Designing a minibinder against a CDI immunity protein

The target is a CDI immunity protein domain-containing protein from Bacilli.

Target sequence: MNRKYELQERKEDIDHLMSIYFDFINGTYLEVALKCFAAREGYGQEIIFAFFHSDLDDFDSAHLPRPLDDKHVLIELGYPAVEIEQLAFLDFKTFYHYLEENVKKEVEINPEKTRLNDLLAEVKCSLYDRAF

Starting binder sequence: MILSERVLRLRRMINFDRLSPERQAIFEGLEDMLEEMVSSSREESRKLYSEFLEDNPDLSDDNKDFVFRVFRAFSRQLRFRR

Predicted complex (target, then binder):
């Protein structure tokens, strides 16, 4: 069965996809998401998802335009928000920078949420850890 | 049949009332599968999906794709329940 996809490769298209991600993943859900990412586990809600390699099995992988390796995160905007799925494959550095930008904005608005900075540091250690 | 809140939510999200009559009928045929998925593992859910396709061999390619998209959307929602 052939699937149609819109692979997002331009910066502005990826920015838009990530803006949708954070529209859904905010408040206490952002804390949950950061804990997941520190464990290299995905998180998402309703129509917008982030996946790591360990989140996808052979069935899931068979329905992608390319395999998700253990050095990238897959961002998916799916049905029913769109008829044609929008996908972005982000290396960990790029993904982390989106997280960092979003956490900075959140802490500027809510300075008491310093826990987000601690969680972000755990994510950085996880995503940049090359010793394990 | 009384549908769980999870399936009713999916029905609202796909905008059931705006689907073609053909897609409405297909979705209604999926409702038993979707309800069983709520209490099933990911592997059990895939078997349910495969059985649905086997039981409905005359679906067009477009309708099989619709079934897959509904199945995947619901699977993802069940996986990330909060």
């Amino acid at each position: 069965m052939n699937r149609k996809y819109e692979l997002q490769e331009r910066k502005e298209d990826i920015d838009h996809l990530m803006s949708i991600y954070f529209d859904f993943i905010n408040g206490t859900y952002l804390e949950v998401a950061l804990k997941c990412f520190a464990a290299r586990e995905g998180y998402g809600q309703e129509i917008i998802f982030a996946f790591f390699h360990s989140d996808l099995d052979d069935f899931d992988s068979a329905h992608l335009p390319r395999p998700l390796d253990d050095k990238h995160v897959l961002i998916e905007l799916g049905y029913p928000a769109v008829e044609i799925e929008q996908l972005a494959f982000l290396d960990f550095k790029t993904f982390y920078h989106y997280l960092e930008e979003n956490v900075k904005k959140e802490v500027e608005i809510n300075p008491e949420k310093t826990r987000l900075n601690d969680l972000l540091a755990e994510v950085k250690c996880s995503l940049y850890d090359r010793a394990f | 049949m009384i549908l769980s809140e999870r399936v009713l939510r999916l029905r609202r999200m796909i905008n059931f009332d705006r689907l073609s009559p053909e897609r409405q009928a297909i979705f209604e045929g999926l409702e038993d599968m979707l309800e069983e998925m709520v209490s099933s593992s990911r592997e059990e859910s895939r078997k349910l999906y495969s059985e649905f396709l086997e039981d409905n061999p005359d679906l067009s390619d477009d309708n099989k794709d619709f079934v897959f998209r509904v199945f995947r959307a619901f699977s993802r929602q069940l996986r990330f329940r909060r």

All structures and binding effects here are computed rather than measured, and they may be mistaken.

The first round tries I14R, which is predicted to diminish binding greatly. The binder's Ile14, in helix 1, lies against the target's Tyr79 and Pro80. Arginine still reaches both and adds a backbone hydrogen bond, but the binder's Arg69 and Ala73 lose Tyr79, and its Met13 loses Pro80. A long, charged side chain probably disturbs the fit around this largely nonpolar loop.

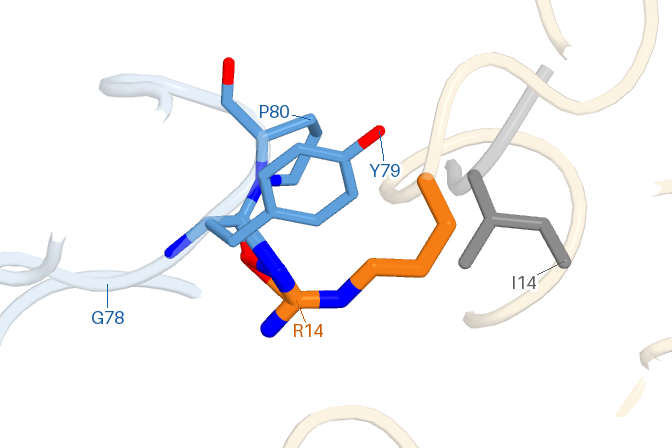
I14R beside the target's Tyr79 and Pro80, with the old side chain gray, the new one orange and target residues blue. These views use one predicted model apiece and draw its polar contacts as dashes; the text goes by what most predictions agree on, which may be fewer bonds.

F80N comes out behind in the prediction. Phe80, in the binder's terminal loop, rests on the target's Gly42, Tyr43, Gly44, Phe49 and Phe51. Asparagine trades this patch for a hydrogen bond to the backbone of the target's Glu46, apparently poor compensation for a buried ring.

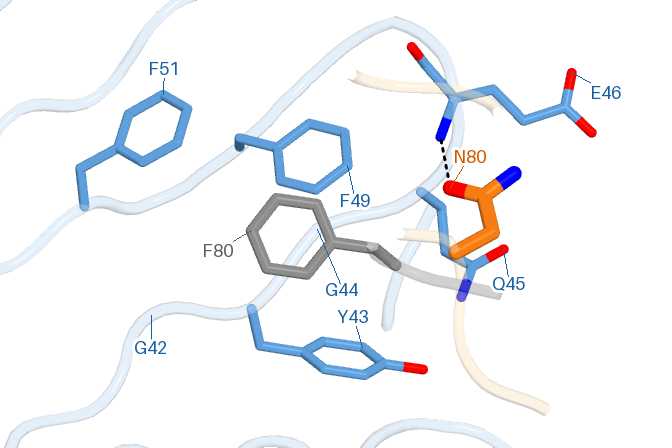
F80N near the target's Tyr43, Glu46, Phe49 and Phe51.

F66S+F71L+R76Y, all in helix 4, is predicted to be very damaging. Ser66 gives up a marginal contact with the target's Tyr79, and Leu71 loses the target's Phe59. Tyr76 keeps arginine's contacts with the target's Phe49 and Phe51 but cannot form its salt bridge to Glu76. Any of these losses could contribute.

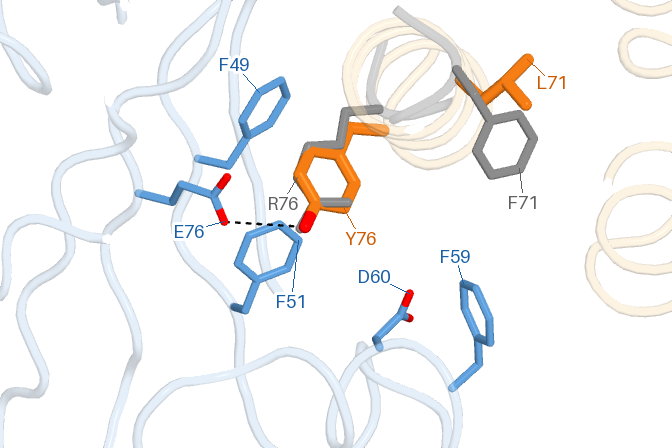
R76Y and F71L with the target's Phe49, Phe51, Phe59 and Glu76.

The prediction puts R42L+D65A+F80L far behind. The binder's Arg42, in helix 3, loses its salt bridges to the target's Asp57 and Asp60, and its Asp65 no longer pairs with the target's Arg3. Leu80 stays hydrophobic but covers only Gly44 and Phe49 of the target patch. Charge pairing and ring contact decline together, so their costs cannot be separated.

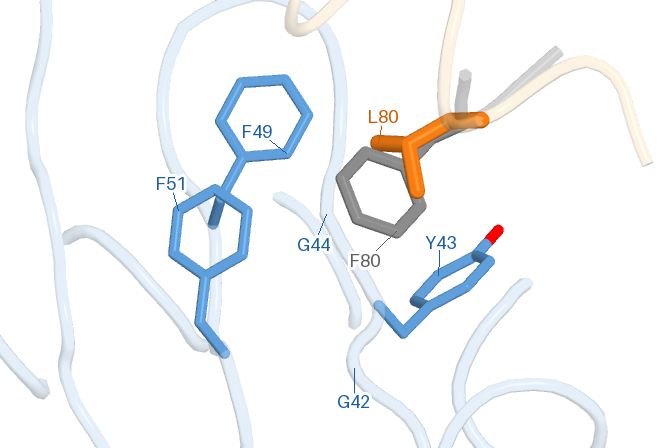
F80L against the target's Gly42, Tyr43, Gly44, Phe49 and Phe51.

Y49F+V70Y+R76Y is predicted to be harmful. Without its hydroxyl, binder residue 49 slips away from the target's Phe59, while the new Tyr70 hydrogen-bonds to the target's Tyr79. Tyr76 again forfeits the salt bridge to the target's Glu76. The repetition suggests that arginine suits this position, offering an aliphatic stem to the rings and a charge to the acid, though neither round isolates it.

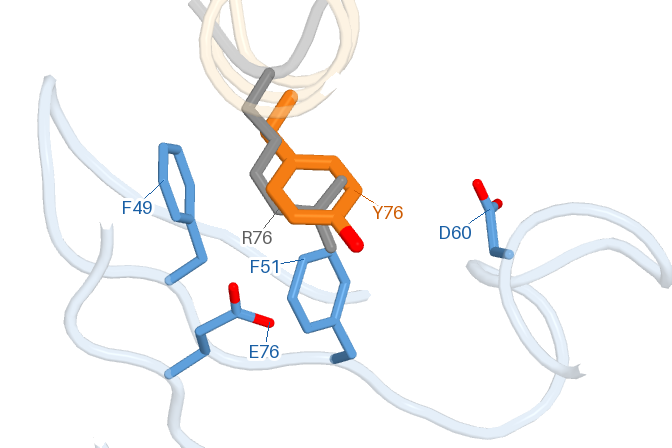
R76Y among the target's Phe49, Phe51, Asp60 and Glu76.

R9Q+R79E+R82K is predicted to be tolerated, with no clear gain. The binder loses salt bridges from Arg9 to the target's Glu46 and from Arg79 to its Asp55, and residue 82 leaves the target's Tyr29. These pairings seem dispensable, perhaps because the binder's Arg42 and Arg46 pick up contacts with the target's Asp55 and Asp60. The starting design remains the running best.

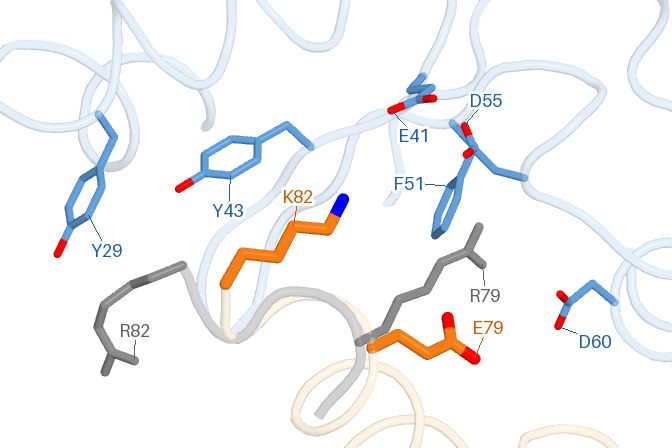
R82K and R79E near the target's Tyr29, Glu41 and Asp55.

R9H+R72F comes out ahead in the prediction, and both mutations enter the running best. His9 only grazes the target's Glu46. In helix 4, Phe72 exchanges a salt bridge with the target's Glu85 for contact with its Phe59, which the binder's Tyr49 and Phe68 now vacate. The binder's Arg46 and Arg79 also gain salt bridges to the target's Asp60. The aromatic pairing may help, but the credit belongs to the two mutations jointly.

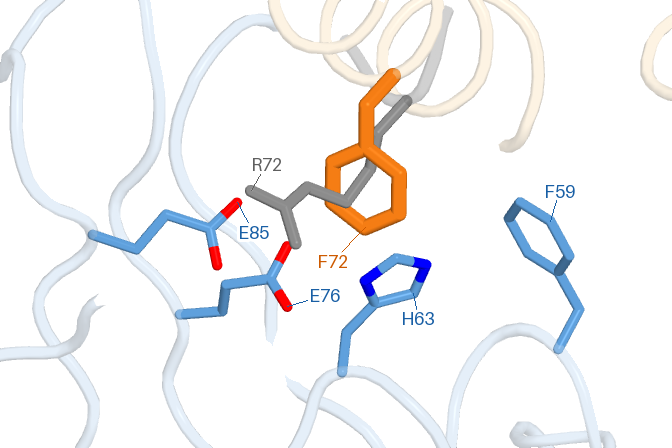
R72F with the target's Phe59, His63 and Glu85.

Binding is predicted to weaken with R46D+F72M+R82G. The binder's Arg46, in helix 3, pairs with the target's Asp57 and Asp60, whereas aspartate puts a negative charge beside Asp57. Met72 only brushes the target's Phe59, and residue 82 has little contact before or after. Repulsion is a plausible cause, alongside the lost ring.

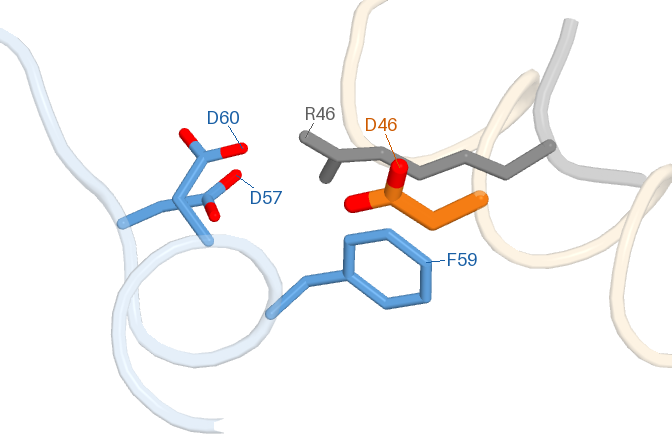
R46D facing the target's Asp57, Phe59 and Asp60.

F80T is predicted to diminish binding. Threonine touches the target's Gln45 and hydrogen-bonds to the backbone of Glu46, but it abandons the patch around Tyr43, Phe49 and Phe51. As with asparagine, a small polar side chain seems unable to replace the broad face of phenylalanine.

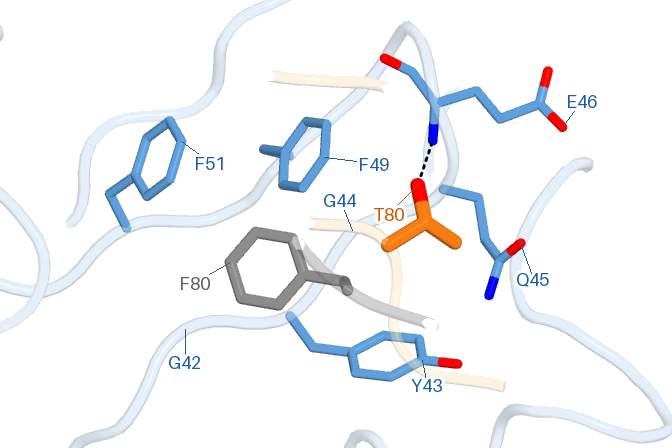
F80T near the target's Tyr43, Gln45, Glu46, Phe49 and Phe51.

F68W is predicted to be harmless. The larger ring in helix 4 keeps contact with the target's Arg3 and also reaches His63. There appears to be room for it but no clear benefit, and the running best keeps phenylalanine.

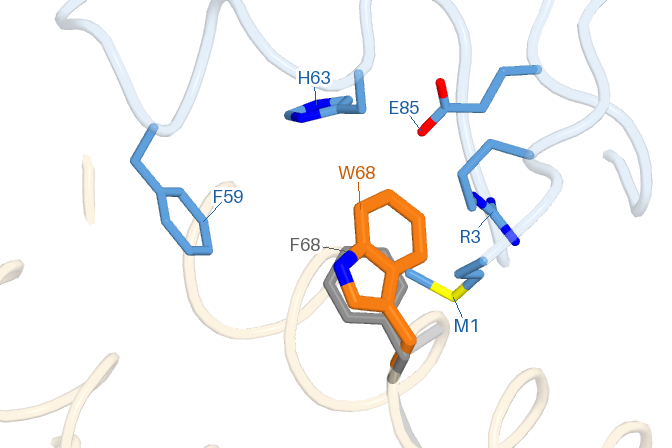
F68W beside the target's Arg3 and His63.

L10Y+I14V+Q77F is predicted to boost binding, and all three mutations are carried forward. In helix 1, Tyr10 comes lightly against the target's Tyr79 and Pro80, which leucine did not steadily reach, and the smaller Val14 keeps both contacts. Phe77 lies against the target's Glu46, as glutamine did, and the binder's Arg23 gains a salt bridge to the target's Glu83. The gain may reflect a snugger fit around the target's loops, but the contacts single out no one mutation.

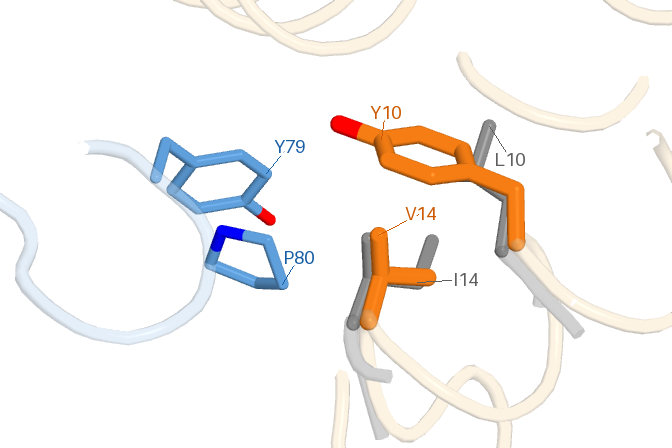
I14V and L10Y at the target's Tyr79 and Pro80.

R42I+R46F+F80H falls far behind in the prediction, and the binder cannot be placed reliably on the target. The mutations remove the arginines that paired with the target's Asp57 and Asp60 and put a more polar ring at position 80. The new contacts are unknown, but weakening separate anchors at once could explain the result.

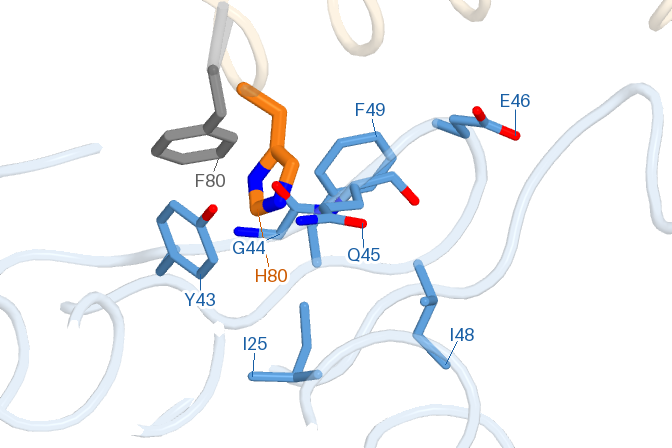
F80H, with the variant laid onto the earlier design's pose, near the target's Tyr43, Gly44 and Phe49.

F72K leaves predicted binding about the same. Phenylalanine lies against the target's Arg3 and Phe59, while lysine forms salt bridges with its Glu76 and Glu85. Binder position 72 thus seems able to use either aromatic or acidic neighbors, which cautions against crediting the earlier gain to its ring alone. Phe72 stays.

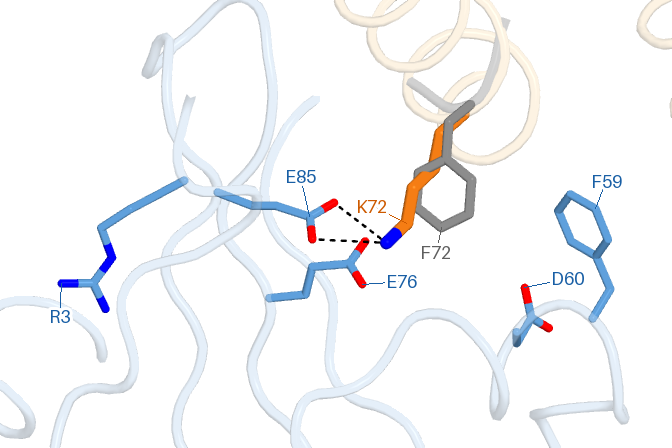
F72K among the target's Arg3, Phe59, Glu76 and Glu85.

R69M is predicted to be advantageous and joins the running best. Arg69, in helix 4, touches the target's Tyr79 and holds its Glu83 through a salt bridge and a backbone hydrogen bond. Methionine gives up those bonds yet lies against both residues, while the binder's Lys64 and Asp65 gain contacts with the target's Met1 and Lys4. A flexible nonpolar chain may fit here without the cost of stripping water from a charge.

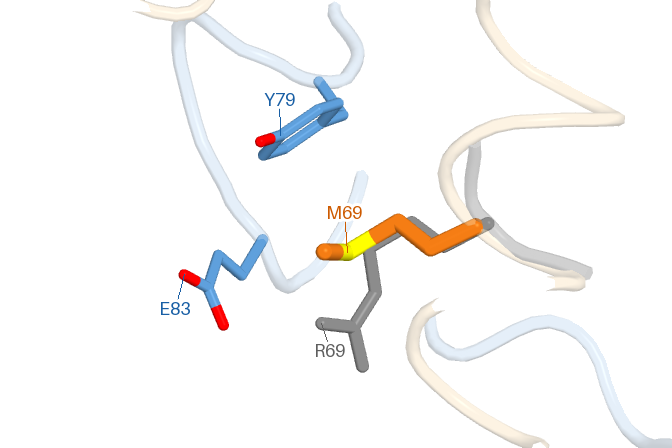
R69M against the target's Tyr79 and Glu83.

With F66W+M69N the design comes out behind in the prediction. Trp66, previously a marginal contact, meets and hydrogen-bonds to the target's Tyr79. Asn69 keeps Tyr79 and bonds to the target's Arg3, but it leaves Glu83, as does the binder's Arg23. New hydrogen bonds apparently do not offset the lost contacts, although either mutation could be responsible.

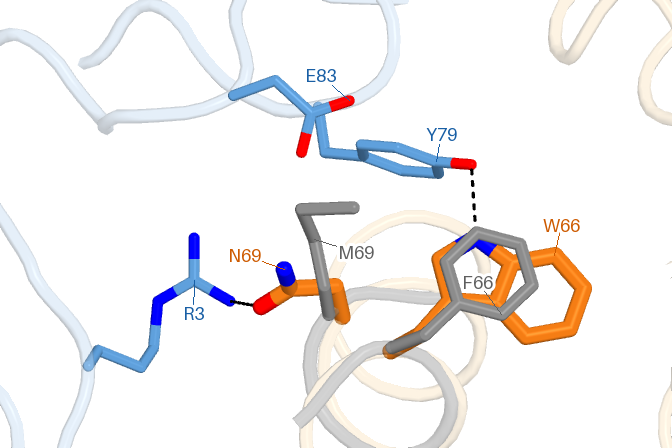
M69N and F66W with the target's Arg3, Tyr79 and Glu83.

V14I+R46I+K64I is predicted to be damaging. Ile14 touches the same target residues as valine, and Ile64 leaves the target's Met1. Ile46 keeps the target's Phe59 but loses the salt bridge to Asp57. That loss fits the earlier setbacks on replacing the binder's Arg46, though other mutations accompany it each time.

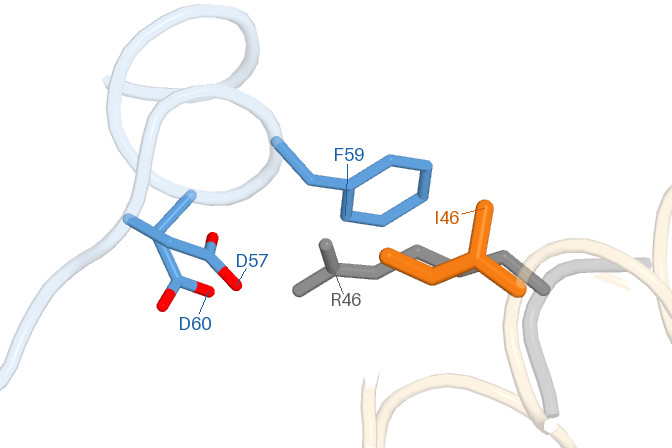
R46I near the target's Asp57, Phe59 and Asp60.

R6D+L8Q+V14M, all in helix 1, is predicted to diminish binding. Binder positions 6 and 8 stay clear of the target, and Met14 meets the target's Tyr79 and Pro80 just as valine does. The contacts do not explain the decline.

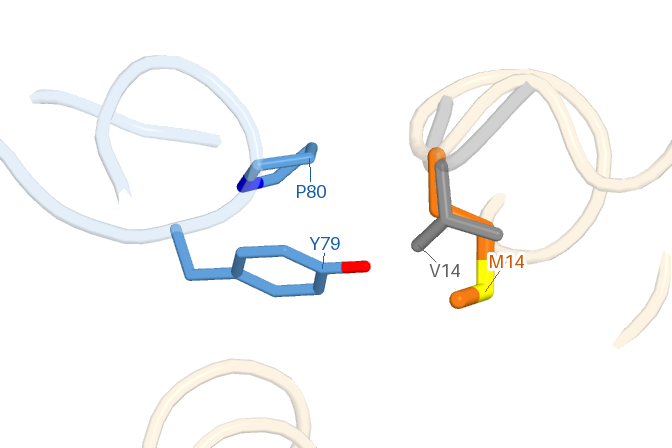
V14M beside the target's Tyr79 and Pro80.

Y10H+V14L is predicted to be very harmful. His10 retains only a faint contact with the target's Pro80. Leu14 still touches Tyr79 and Pro80, but the binder's Met13 loses the target's Glu46 and Pro80, and its Arg23 loses Glu83. The altered shapes may shift helix 1 out of its seat.

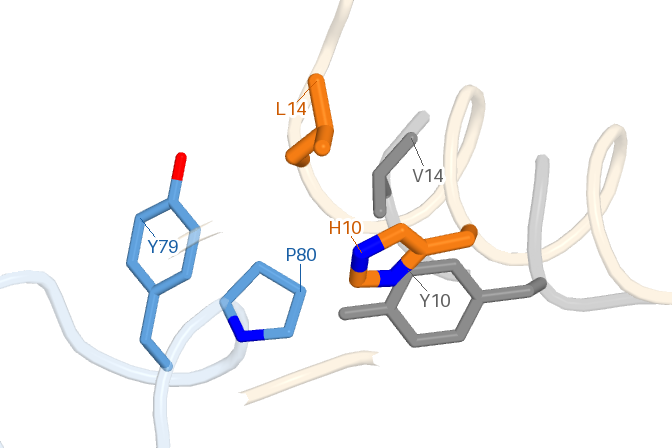
V14L and Y10H at the target's Tyr79 and Pro80.

M13L+K64R makes no clear difference in the prediction. Leu13 preserves methionine's contacts with the target's Glu46 and Pro80, suggesting that either nonpolar chain serves. Arg64 lets go of the target's Met1 at no evident cost. Neither mutation is kept.

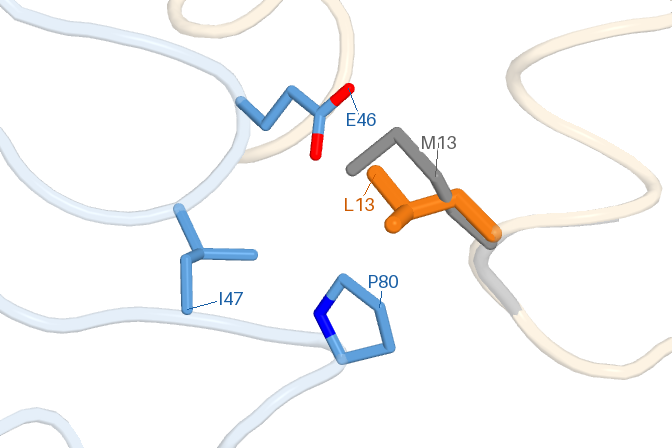
M13L near the target's Glu46, Ile47 and Pro80.

The best design overall carries R9H+L10Y+I14V+R69M+R72F+Q77F. It comes out far ahead of the starting design in the prediction, and its interface is modelled with confidence.

Final binder sequence: MILSERVLHYRRMVNFDRLSPERQAIFEGLEDMLEEMVSSSREESRKLYSEFLEDNPDLSDDNKDFVFMVFFAFSRFLRFRR

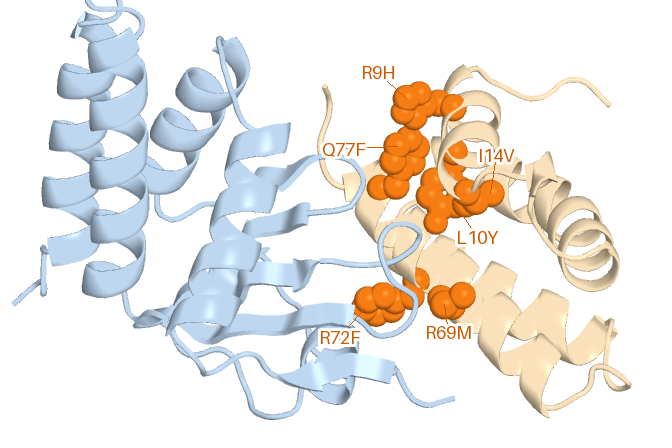
The final complex, with the target pale blue, the binder pale orange and side chains that differ from the start as orange spheres.

The predictions favor a binder that covers the target's nonpolar patches and pairs with the acids beside them. The clearest preference is for phenylalanine at binder position 80, over the target's Gly42, Tyr43, Gly44, Phe49 and Phe51. Around the target's Tyr79 and Pro80, they favor a compact nonpolar residue at binder position 14, with valine alongside Tyr10 in the best design, a nonpolar chain at 13 and methionine at 69.

On evidence from combined mutations, they also favor the binder's Arg42 and Arg46 opposite the target's Asp57 and Asp60, its Arg76 between the target's aromatic rings and Glu76, and its Phe71 against the target's Phe59. There is more freedom at binder position 68, which accepts phenylalanine or tryptophan, and at 72, which accepts phenylalanine or lysine. The changes to avoid, as predicted, are arginine at 14, small polar residues at 80 and, less certainly, the loss or reversal of positive charge facing the target's aspartates at 57 and 60.